Side-chain replacements in a minibinder against an Amycolatopsis MarR family regulator

The target was a MarR family winged helix-turn-helix transcriptional regulator from Amycolatopsis.

Target sequence: MREPESAEPDYWTFVDHAVRSVSETLPEVDPDAMRLVMTLHRATDLLSYDLHARLGEIKLNESAQLSSTGLRLLLVLSASGPLELRRVAALSGMSRAAVSAAIENLASNGLVGKEPSREDRRTVLLRLTPEGQKTFARCFASYNAGEQHWAATLTADERSQLIGLLTKLMQTKDVQRRA

Starting minibinder sequence: SSYSNFNMSPEERKKFYDFLEKELEELQKRYDDNKKEIEDNGLYGDPFYQALLSNLETEMFLVRWVMAQLQ

Folding the sequences together gives this model.
Amino acid sequence: MREPESAEPDYWTFVDHAVRSVSETLPEVDPDAMRLVMTLHRATDLLSYDLHARLGEIKLNESAQLSSTGLRLLLVLSASGPLELRRVAALSGMSRAAVSAAIENLASNGLVGKEPSREDRRTVLLRLTPEGQKTFARCFASYNAGEQHWAATLTADERSQLIGLLTKLMQTKDVQRRA
Amino acid sequence: SSYSNFNMSPEERKKFYDFLEKELEELQKRYDDNKKEIEDNGLYGDPFYQALLSNLETEMFLVRWVMAQLQ
């Protein structure tokens, strides 16, 4: 891997110019806040894209791959199933419509099964099939290996500090879920 | 917003423009891949996925804004 030359532009060259150009045009813009948010979005975008690509190497069949949404639902059902749809939505933080669509996809691939509740046969419970559990274990191991790779760039103390700062950033926000 | 805000040599300007073109292509690819996942999984109404696409759109807009300043 070659070190970049001092004259070569990089992402931070872009950020510097974007923040300056916008703040010169719109004097009410706080350039430090803009830079912070741009940096968080970039990091989240790259992290999510890389971790998703690792899941894409695992084929469920000739045309289907496990999405990050699908992995989230497998995790919820692995940890807390069997569950009715509204409980899956509550635990996953997803809308009921999004959960319903993703569950149908997982069910069509044999990873999730449906069963009536013993307590109320009108209620349908969702659960992992044995193949769903195997798929979850395989996919999560690959996903976590990616998480370990990204985290390894930071020392243990730096990880703790970053988690603390992000926790602080999030605790004062009331973000309403929308349907 | 003016061209005079960039004190770059013609060579430096071309290198930066070429970098931004590559960045835009990578952003577009990630956008298209995320959008395909949304379509394949029926997630059009999910606020998290709409926010993800919106963030990518904003970054692509900013890249184009800076590219326009270099012309």
């Amino acid at each position: 891997m070659r070190e970049p030359e001092s004259a070569e532009p990089d992402y931070w060259t872009f950020v510097d110019h974007a923040v300056r150009s916008v703040s010169e045009t719109l004097p009410e813009v706080d350039p430090d806040a803009m830079r912070l948010v741009m940096t968080l979005h970039r990091a989240t975008d790259l992290l999510s894209y890389d971790l998703h690509a690792r899941l894409g190497e695992i084929k469920l069949n000739e045309s289907a791959q496990l999405s990050s949404t699908g992995l989230r639902l497998l995790l919820v059902l692995s940890a807390s199933g069997p569950l009715e749809l509204r409980r899956v939505a509550a635990l996953s933080g997803m809308s009921r419509a999004a959960v319903s669509a993703a569950i149908e996809n997982l069910a069509s691939n044999g990873l999730v099964g449906k069963e009536p509740s013993r307590e109320d046969r009108r209620t349908v419970l969702l659960r992992l099939t044995p193949e769903g559990q195997k798929t979850f274990a395989r996919c999560f191991a690959s996903y976590n290996a990616g998480e370990q790779h990204w985290a390894a760039t930071l020392t243990a103390d730096e990880r703790s500090q970053l988690i603390g700062l992000l926790t602080k950033l999030m605790q004062t926000k009331d973000v309403q879920r929308r349907a | 917003s003016s061209y005079s805000n960039f004190n770059m040599s013609p060579e430096e300007r071309k290198k930066f423009y070429d970098f931004l073109e590559k960045e835009l292509e990578e952003l577009q690819k990630r956008y298209d891949d995320n959008k395909k996942e949304i379509e394949d999984n029926g997630l059009y109404g999910d606020p998290f996925y709409q926010a993800l696409l919106s963030n990518l759109e904003t970054e692509m807009f900013l890249v184009r804004w800076v590219m326009a300043q270099l012309q």

Every structure and outcome described here reflects a computed view of the interface, and none was measured in a laboratory.

Trial 1 made the replacement N41->F in the starting design, which served as the initial reference. N41, in the binder's first helix, only grazed target S67 and A101. Predicted binding was unchanged, and the replacement was not kept. The phenylalanine lay against target S67 and A102, and binder E37 gained hydrogen bonds to target T69, but these additions apparently counted for little.

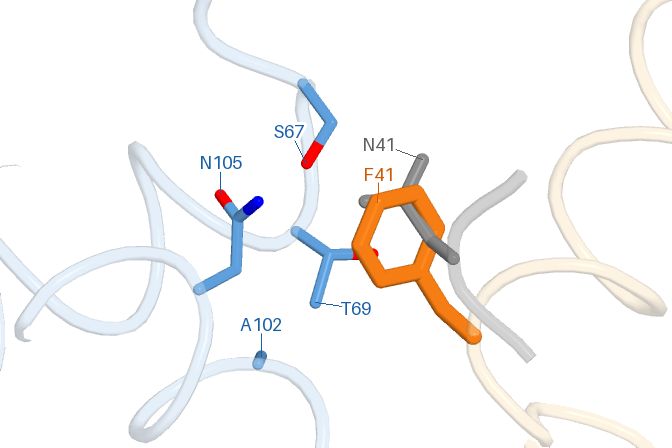
Binder N41->F beside target S67, T69, A102 and N105, with the old side chain in gray, the new one in orange and target residues in blue. The close-ups each come from a single predicted structure, whose polar contacts are dashed; the text goes by what most predictions agree on, which may be fewer bonds.

Trial 2 tested K15->M in the first helix, where the lysine formed a salt bridge with target E8 and rested on target P9. The replacement was predicted to be neutral and was set aside. Methionine packed against both residues, suggesting that the salt bridge was dispensable or that nonpolar contact made up for it.

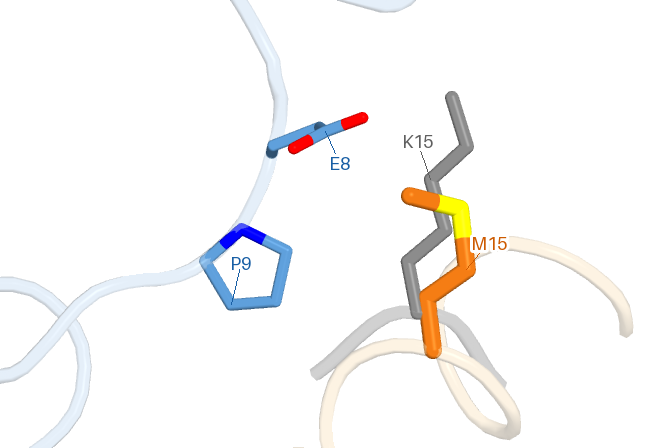
Binder K15->M with target E8 and P9.

In trial 3, E37->R reversed the charge of a first-helix residue in marginal contact with target H52, S67 and S68. The variant was predicted to bind about as well as the reference, which was retained. Arginine settled against target H52 without forming a salt bridge, so charge seemed to matter little here.

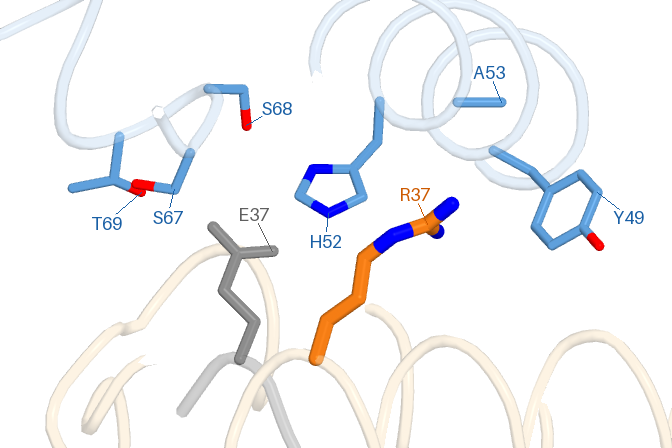
Binder E37->R with target Y49, H52, A53, S67, S68 and T69.

Trial 4 introduced Y49->Q in the binder's second helix, where the tyrosine brushed target S68 and T69. No effect on affinity was expected, and the reference stayed the same. Glutamine scarcely reached target R72, consistent with a peripheral position where neither side chain contributed much.

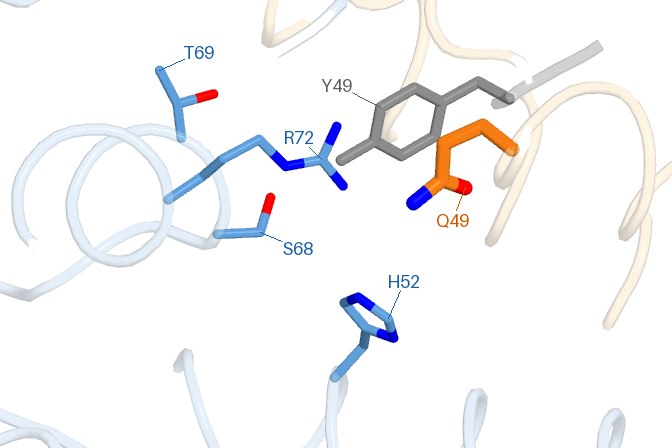
Binder Y49->Q with target H52, S68, T69 and R72.

Trial 5 placed N34->Y in the first helix, at an asparagine that had no persistent contact with the target. The variant was a better predicted binder and became the reference. The new ring packed against target Y49 and H52, probably because a large aromatic side chain could span a gap that asparagine left open. Contacts also shifted elsewhere: binder E59 came to lie against target H41 and D45, while binder W65 lost its hydrogen bond to target S21.

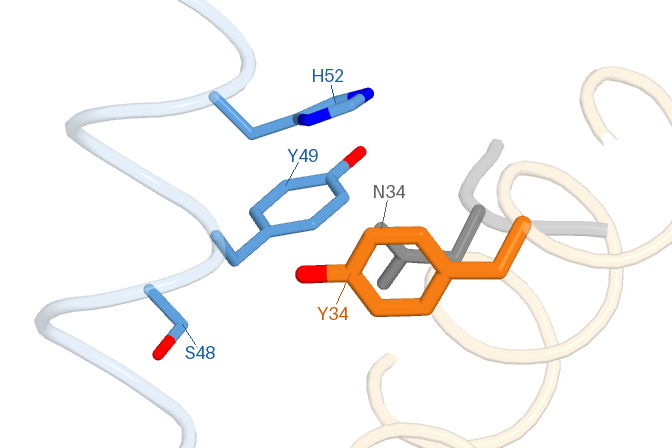
Binder N34->Y with target S48, Y49 and H52.

Trial 6 examined Y49->L, at the binder tyrosine that now lay at the fringe of target H52, S68 and R72. Predicted binding was unchanged, and the reference was retained. Leucine only skimmed target S68 and T69, although the binder's loop gained contacts with target T69, M94 and S95. As with glutamine, the aromatic ring appeared unnecessary.

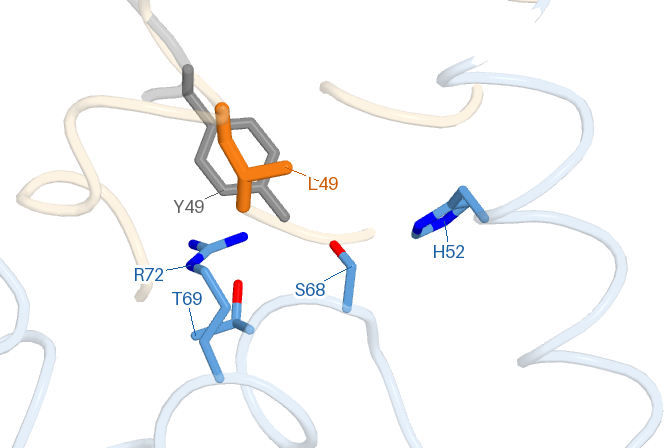
Binder Y49->L with target H52, S68, T69 and R72.

In trial 7, F19->L altered a first-helix residue that packed against target P9, D10 and Y11. The variant was predicted to bind worse and was discarded. Leucine still met target P9 and D10 but no longer reached Y11, and binder E59 and W65 lost some packing. The smaller side chain probably covered too little of this surface, despite being hydrophobic.

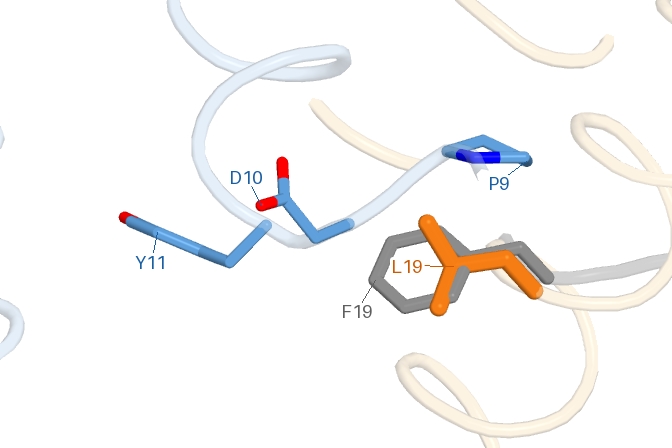
Binder F19->L with target P9, D10 and Y11.

Trial 8 made F19->Y at the same phenylalanine, which covered target P9, D10 and Y11. This replacement was predicted to be neutral and was not adopted. Tyrosine preserved that packing and added a hydrogen bond to the backbone of target Y11. Taken with the leucine variant, this suggested that the aromatic ring was the useful feature, with the hydroxyl offering no net gain.

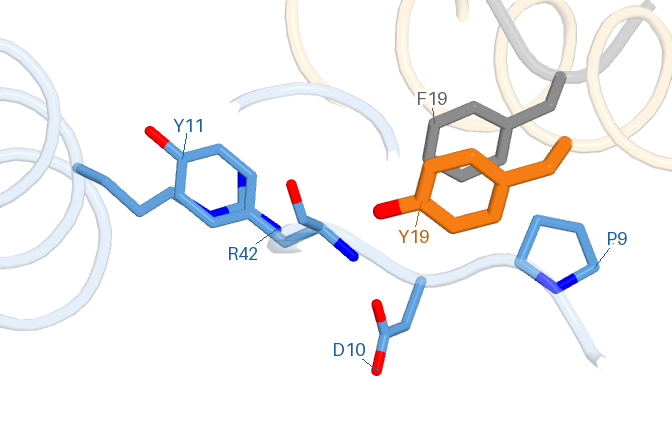
Binder F19->Y with target P9, D10, Y11 and R42.

Trial 9 combined F16->G/R30->L/F48->G. In the first helix, F16 lay on target T13, F14 and H17, while R30 packed against target D45 and Y49 and formed a salt bridge with D45, close to the like charge of target R42. In the second helix, F48 rested on target R72. Predicted binding was greatly reduced, and the variant was rejected. It could not be placed reliably on the target, so no new contacts could be described. Loss of aromatic packing, loss of the salt bridge and the poor helix-forming tendency of glycine could all have contributed.

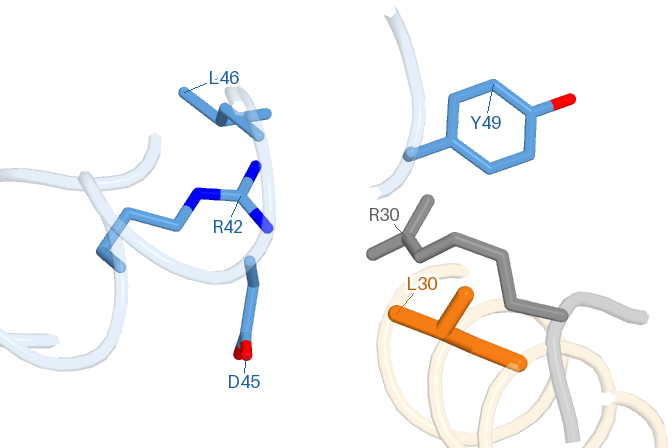
Binder R30->L with target R42, D45, L46 and Y49.

Trial 10 applied F16->Q to the binder ring that lay across target T13, F14 and H17. The replacement was expected to reduce affinity and was not kept. Glutamine formed a hydrogen bond to target T13 and still touched H17, but lost contact with F14. A polar interaction was apparently a poor substitute for burying a ring against this aromatic patch.

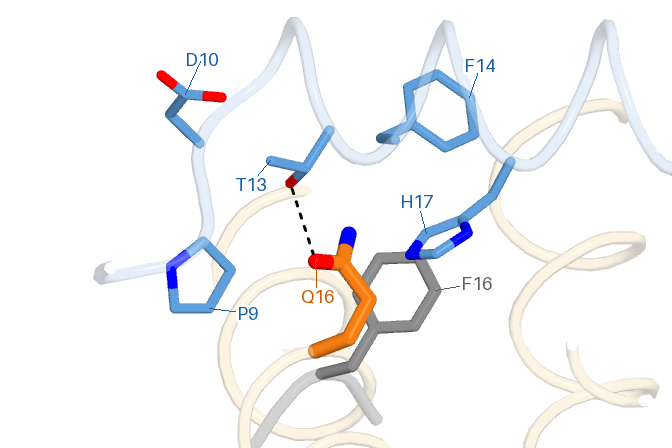
Binder F16->Q with target P9, D10, T13, F14 and H17.

In trial 11, E23->Q removed the charge from a first-helix glutamate that formed a salt bridge with target R42. The variant was a poorer predicted binder, and the reference stood. Glutamine held target R42 through a hydrogen bond only, while binder E59 paired with that arginine and left its packing against target H41 and D45. Because the two side chains are similar in size, the negative charge at binder position 23 was probably what mattered.

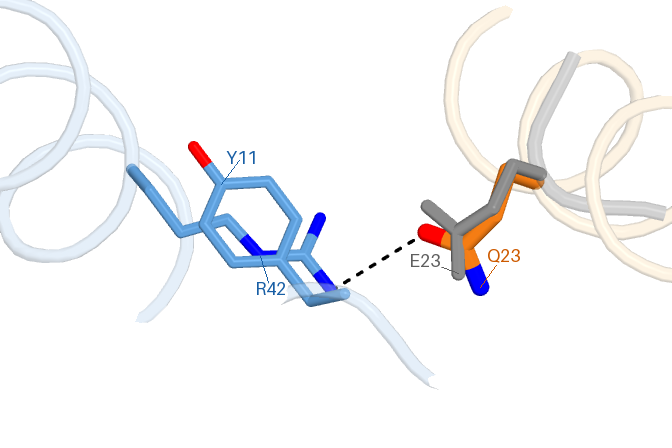
Binder E23->Q with target Y11 and R42.

In trial 12, E59->Q removed the charge from a second-helix glutamate that lay against target H41 and the likewise acidic D45. Predicted binding was improved, and this variant became the reference. Glutamine formed a hydrogen bond to target D45 and packed against target R42, although binder N55 lost a hydrogen bond to target H41. The amide likely turned repulsion between carboxylates into a favorable polar contact. The same chemical change thus had opposite effects at binder positions 23 and 59, in keeping with the opposite charges they faced.

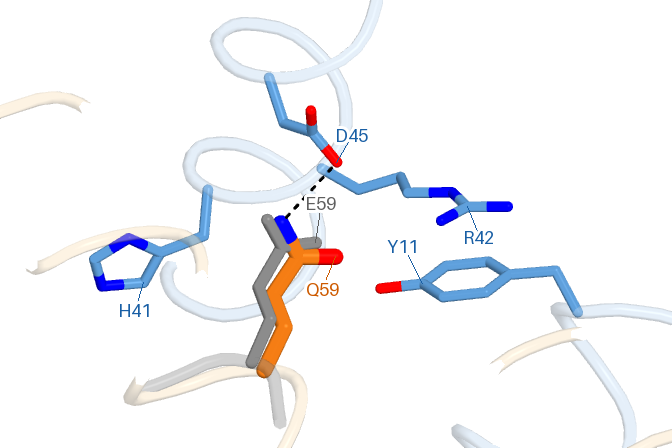
Binder E59->Q with target Y11, H41, R42 and D45.

Trial 13 tested L43->D in the loop between the binder's helices, where leucine leaned on target T69. The replacement was predicted to be neutral, leaving the reference as it was. Aspartate kept the contact and added a hydrogen bond to target T69, as did binder D46. The cost of stripping water from a carboxylate may have offset these bonds.

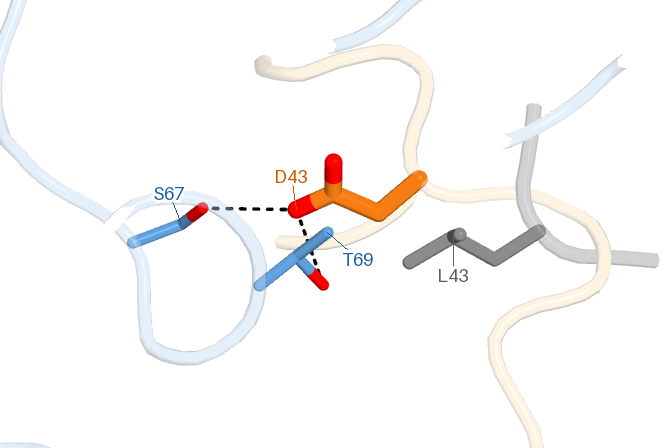
Binder L43->D with target S67 and T69.

Trial 14 made F6->R in the binder's N-terminal loop, where phenylalanine had only glancing contact with target H17. Predicted binding was unchanged, and the replacement was dropped. Arginine formed a salt bridge with target E24, but such a pair may be worth little on a presumably mobile, exposed segment.

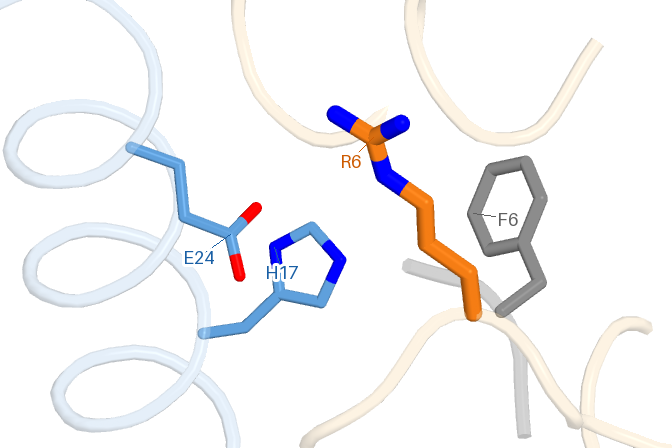
Binder F6->R with target H17 and E24.

Trial 15 combined Y34->R/D46->W/V63->Y. Binder Y34 packed against target Y49 and H52 and hydrogen-bonded to the backbone of the former. In the loop, D46 formed a salt bridge with target R72, and in the second helix V63 touched target F14. The variant was predicted to bind far worse and was discarded. Arginine hardly reached target S48 and Y49, tryptophan traded the salt bridge for packing against target R72, S92 and G93, and tyrosine remained on target F14. Binder R30, D33 and Q59 also lost packing. The missing ring at position 34, the lost charge pair and crowding at position 63 were all plausible causes, but could not be separated.

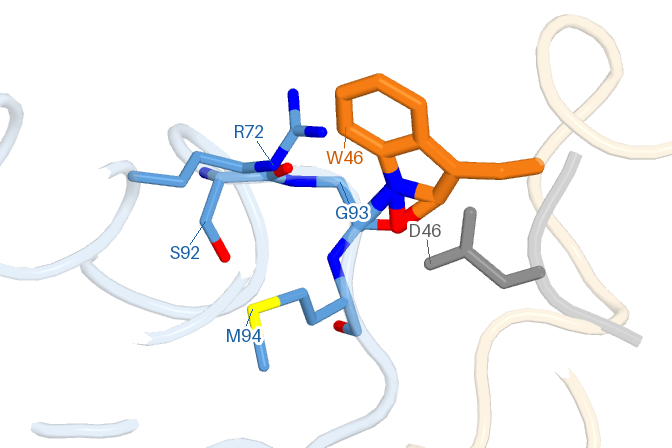
Binder D46->W with target R72, S92, G93 and M94.

Trial 16 introduced L56->Y in the second helix, at a leucine that only lightly touched target D45. The replacement was predicted to be strongly deleterious and was rejected. Tyrosine packed against target D45, while binder R30 lost both its packing and its salt bridge there, and binder D46 lost its salt bridge with target R72. The bulky ring probably displaced R30 and disturbed the wider fit, even though the residue it replaced had made little contact.

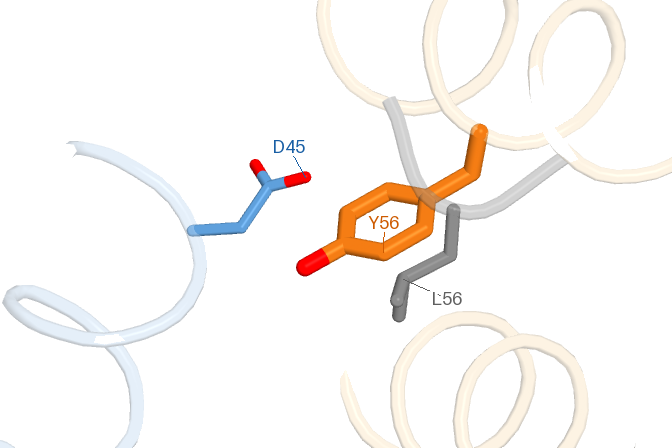
Binder L56->Y with target D45.

Trial 17 combined F6->D/K29->L/Y34->N. Binder F6 grazed target H17, K29 in the first helix hydrogen-bonded to target Y49, and Y34 engaged target Y49 and H52. The variant was a poorer predicted binder and was not kept. None of the new side chains held a lasting contact with the target, and gains by binder E12, E37 and L52 did not compensate. Trial 5 pointed to the return to asparagine as a likely cause, although the other replacements may have contributed.

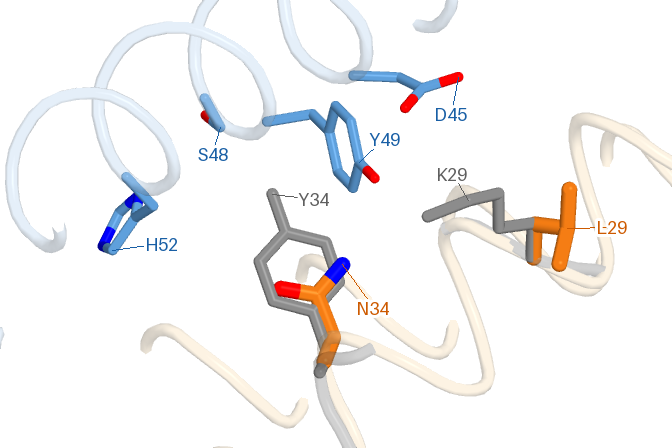
Binder Y34->N and K29->L with target D45, S48, Y49 and H52.

Trial 18 combined N41->F/L43->D/Y49->L. Binder N41 brushed target T69, L43 packed against that threonine, and binder Y49 lay at the edge of target H52, S68 and R72. The combination was expected to enhance affinity and became the reference. Phenylalanine packed along target Q65, L66 and S67, aspartate hydrogen-bonded to target S67 and T69, and leucine stayed peripheral. Binder E37 also gained packing against target S67 and hydrogen bonds to target S68. Each replacement had been neutral alone, though N41->F and Y49->L were tested on earlier references. They may have cooperated to seat this end of the binder on the target loop, and none could be credited individually.

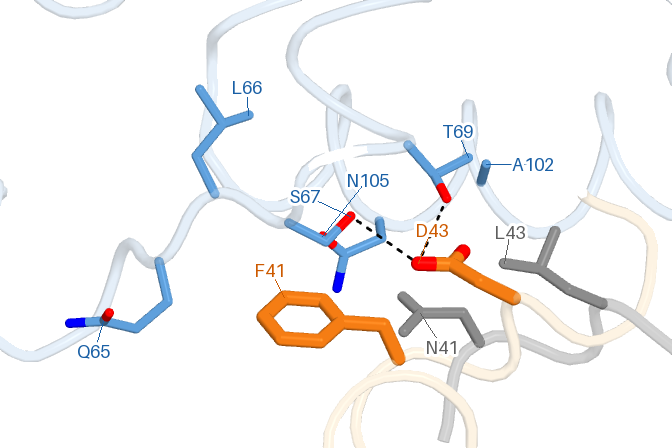
Binder L43->D and N41->F with target Q65, L66, S67, T69, A102 and N105.

The best design overall was that of trial 18, which carried N34->Y/N41->F/L43->D/Y49->L/E59->Q. It was a far better predicted binder than the starting design, and its interface was modelled with confidence.

Final minibinder sequence: SSYSNFNMSPEERKKFYDFLEKELEELQKRYDDYKKEIEDFGDYGDPFLQALLSNLETQMFLVRWVMAQLQ

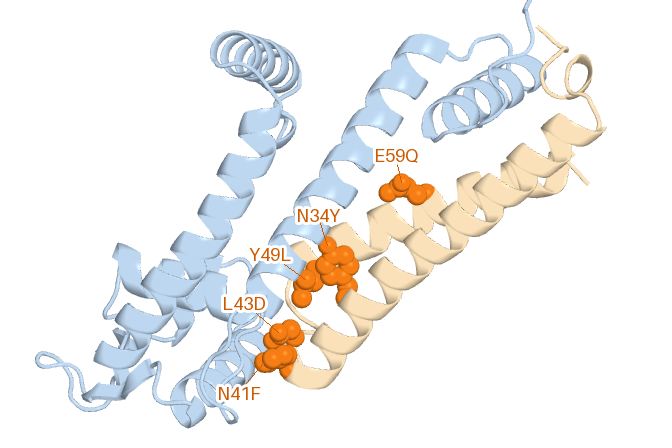
The whole final complex, with the target in pale blue, the binder in pale orange and side chains that differ from the start as orange spheres.

Overall, the predictions favored a hydrophobic binder face over the target's N-terminal region, with binder F16, L20, L62, V63 and V66 gathered around target F14. Aromatic side chains were preferred at binder position 16, at position 19 (phenylalanine or tyrosine, against target P9 to Y11) and at position 34 (tyrosine, against target Y49 and H52). In the polar center, they favored an acid at binder position 23 facing target R42 and a neutral amide at position 59 facing target D45. The salt bridges from binder R30 to target D45 and from binder D46 to target R72 also appeared worth preserving, although neither binder residue was replaced alone. Against target Q65 to T69, binder F41 and D43 were favored as a set with L49.

The predictions argued against leucine at binder position 19, glutamine at 16 or 23, asparagine at 34, an acid at 59 and especially a bulky ring at 56. Binder positions 6, 15, 37 and 49 tolerated the single replacements tried, and an added hydrogen bond or salt bridge at the rim did not by itself improve predicted binding.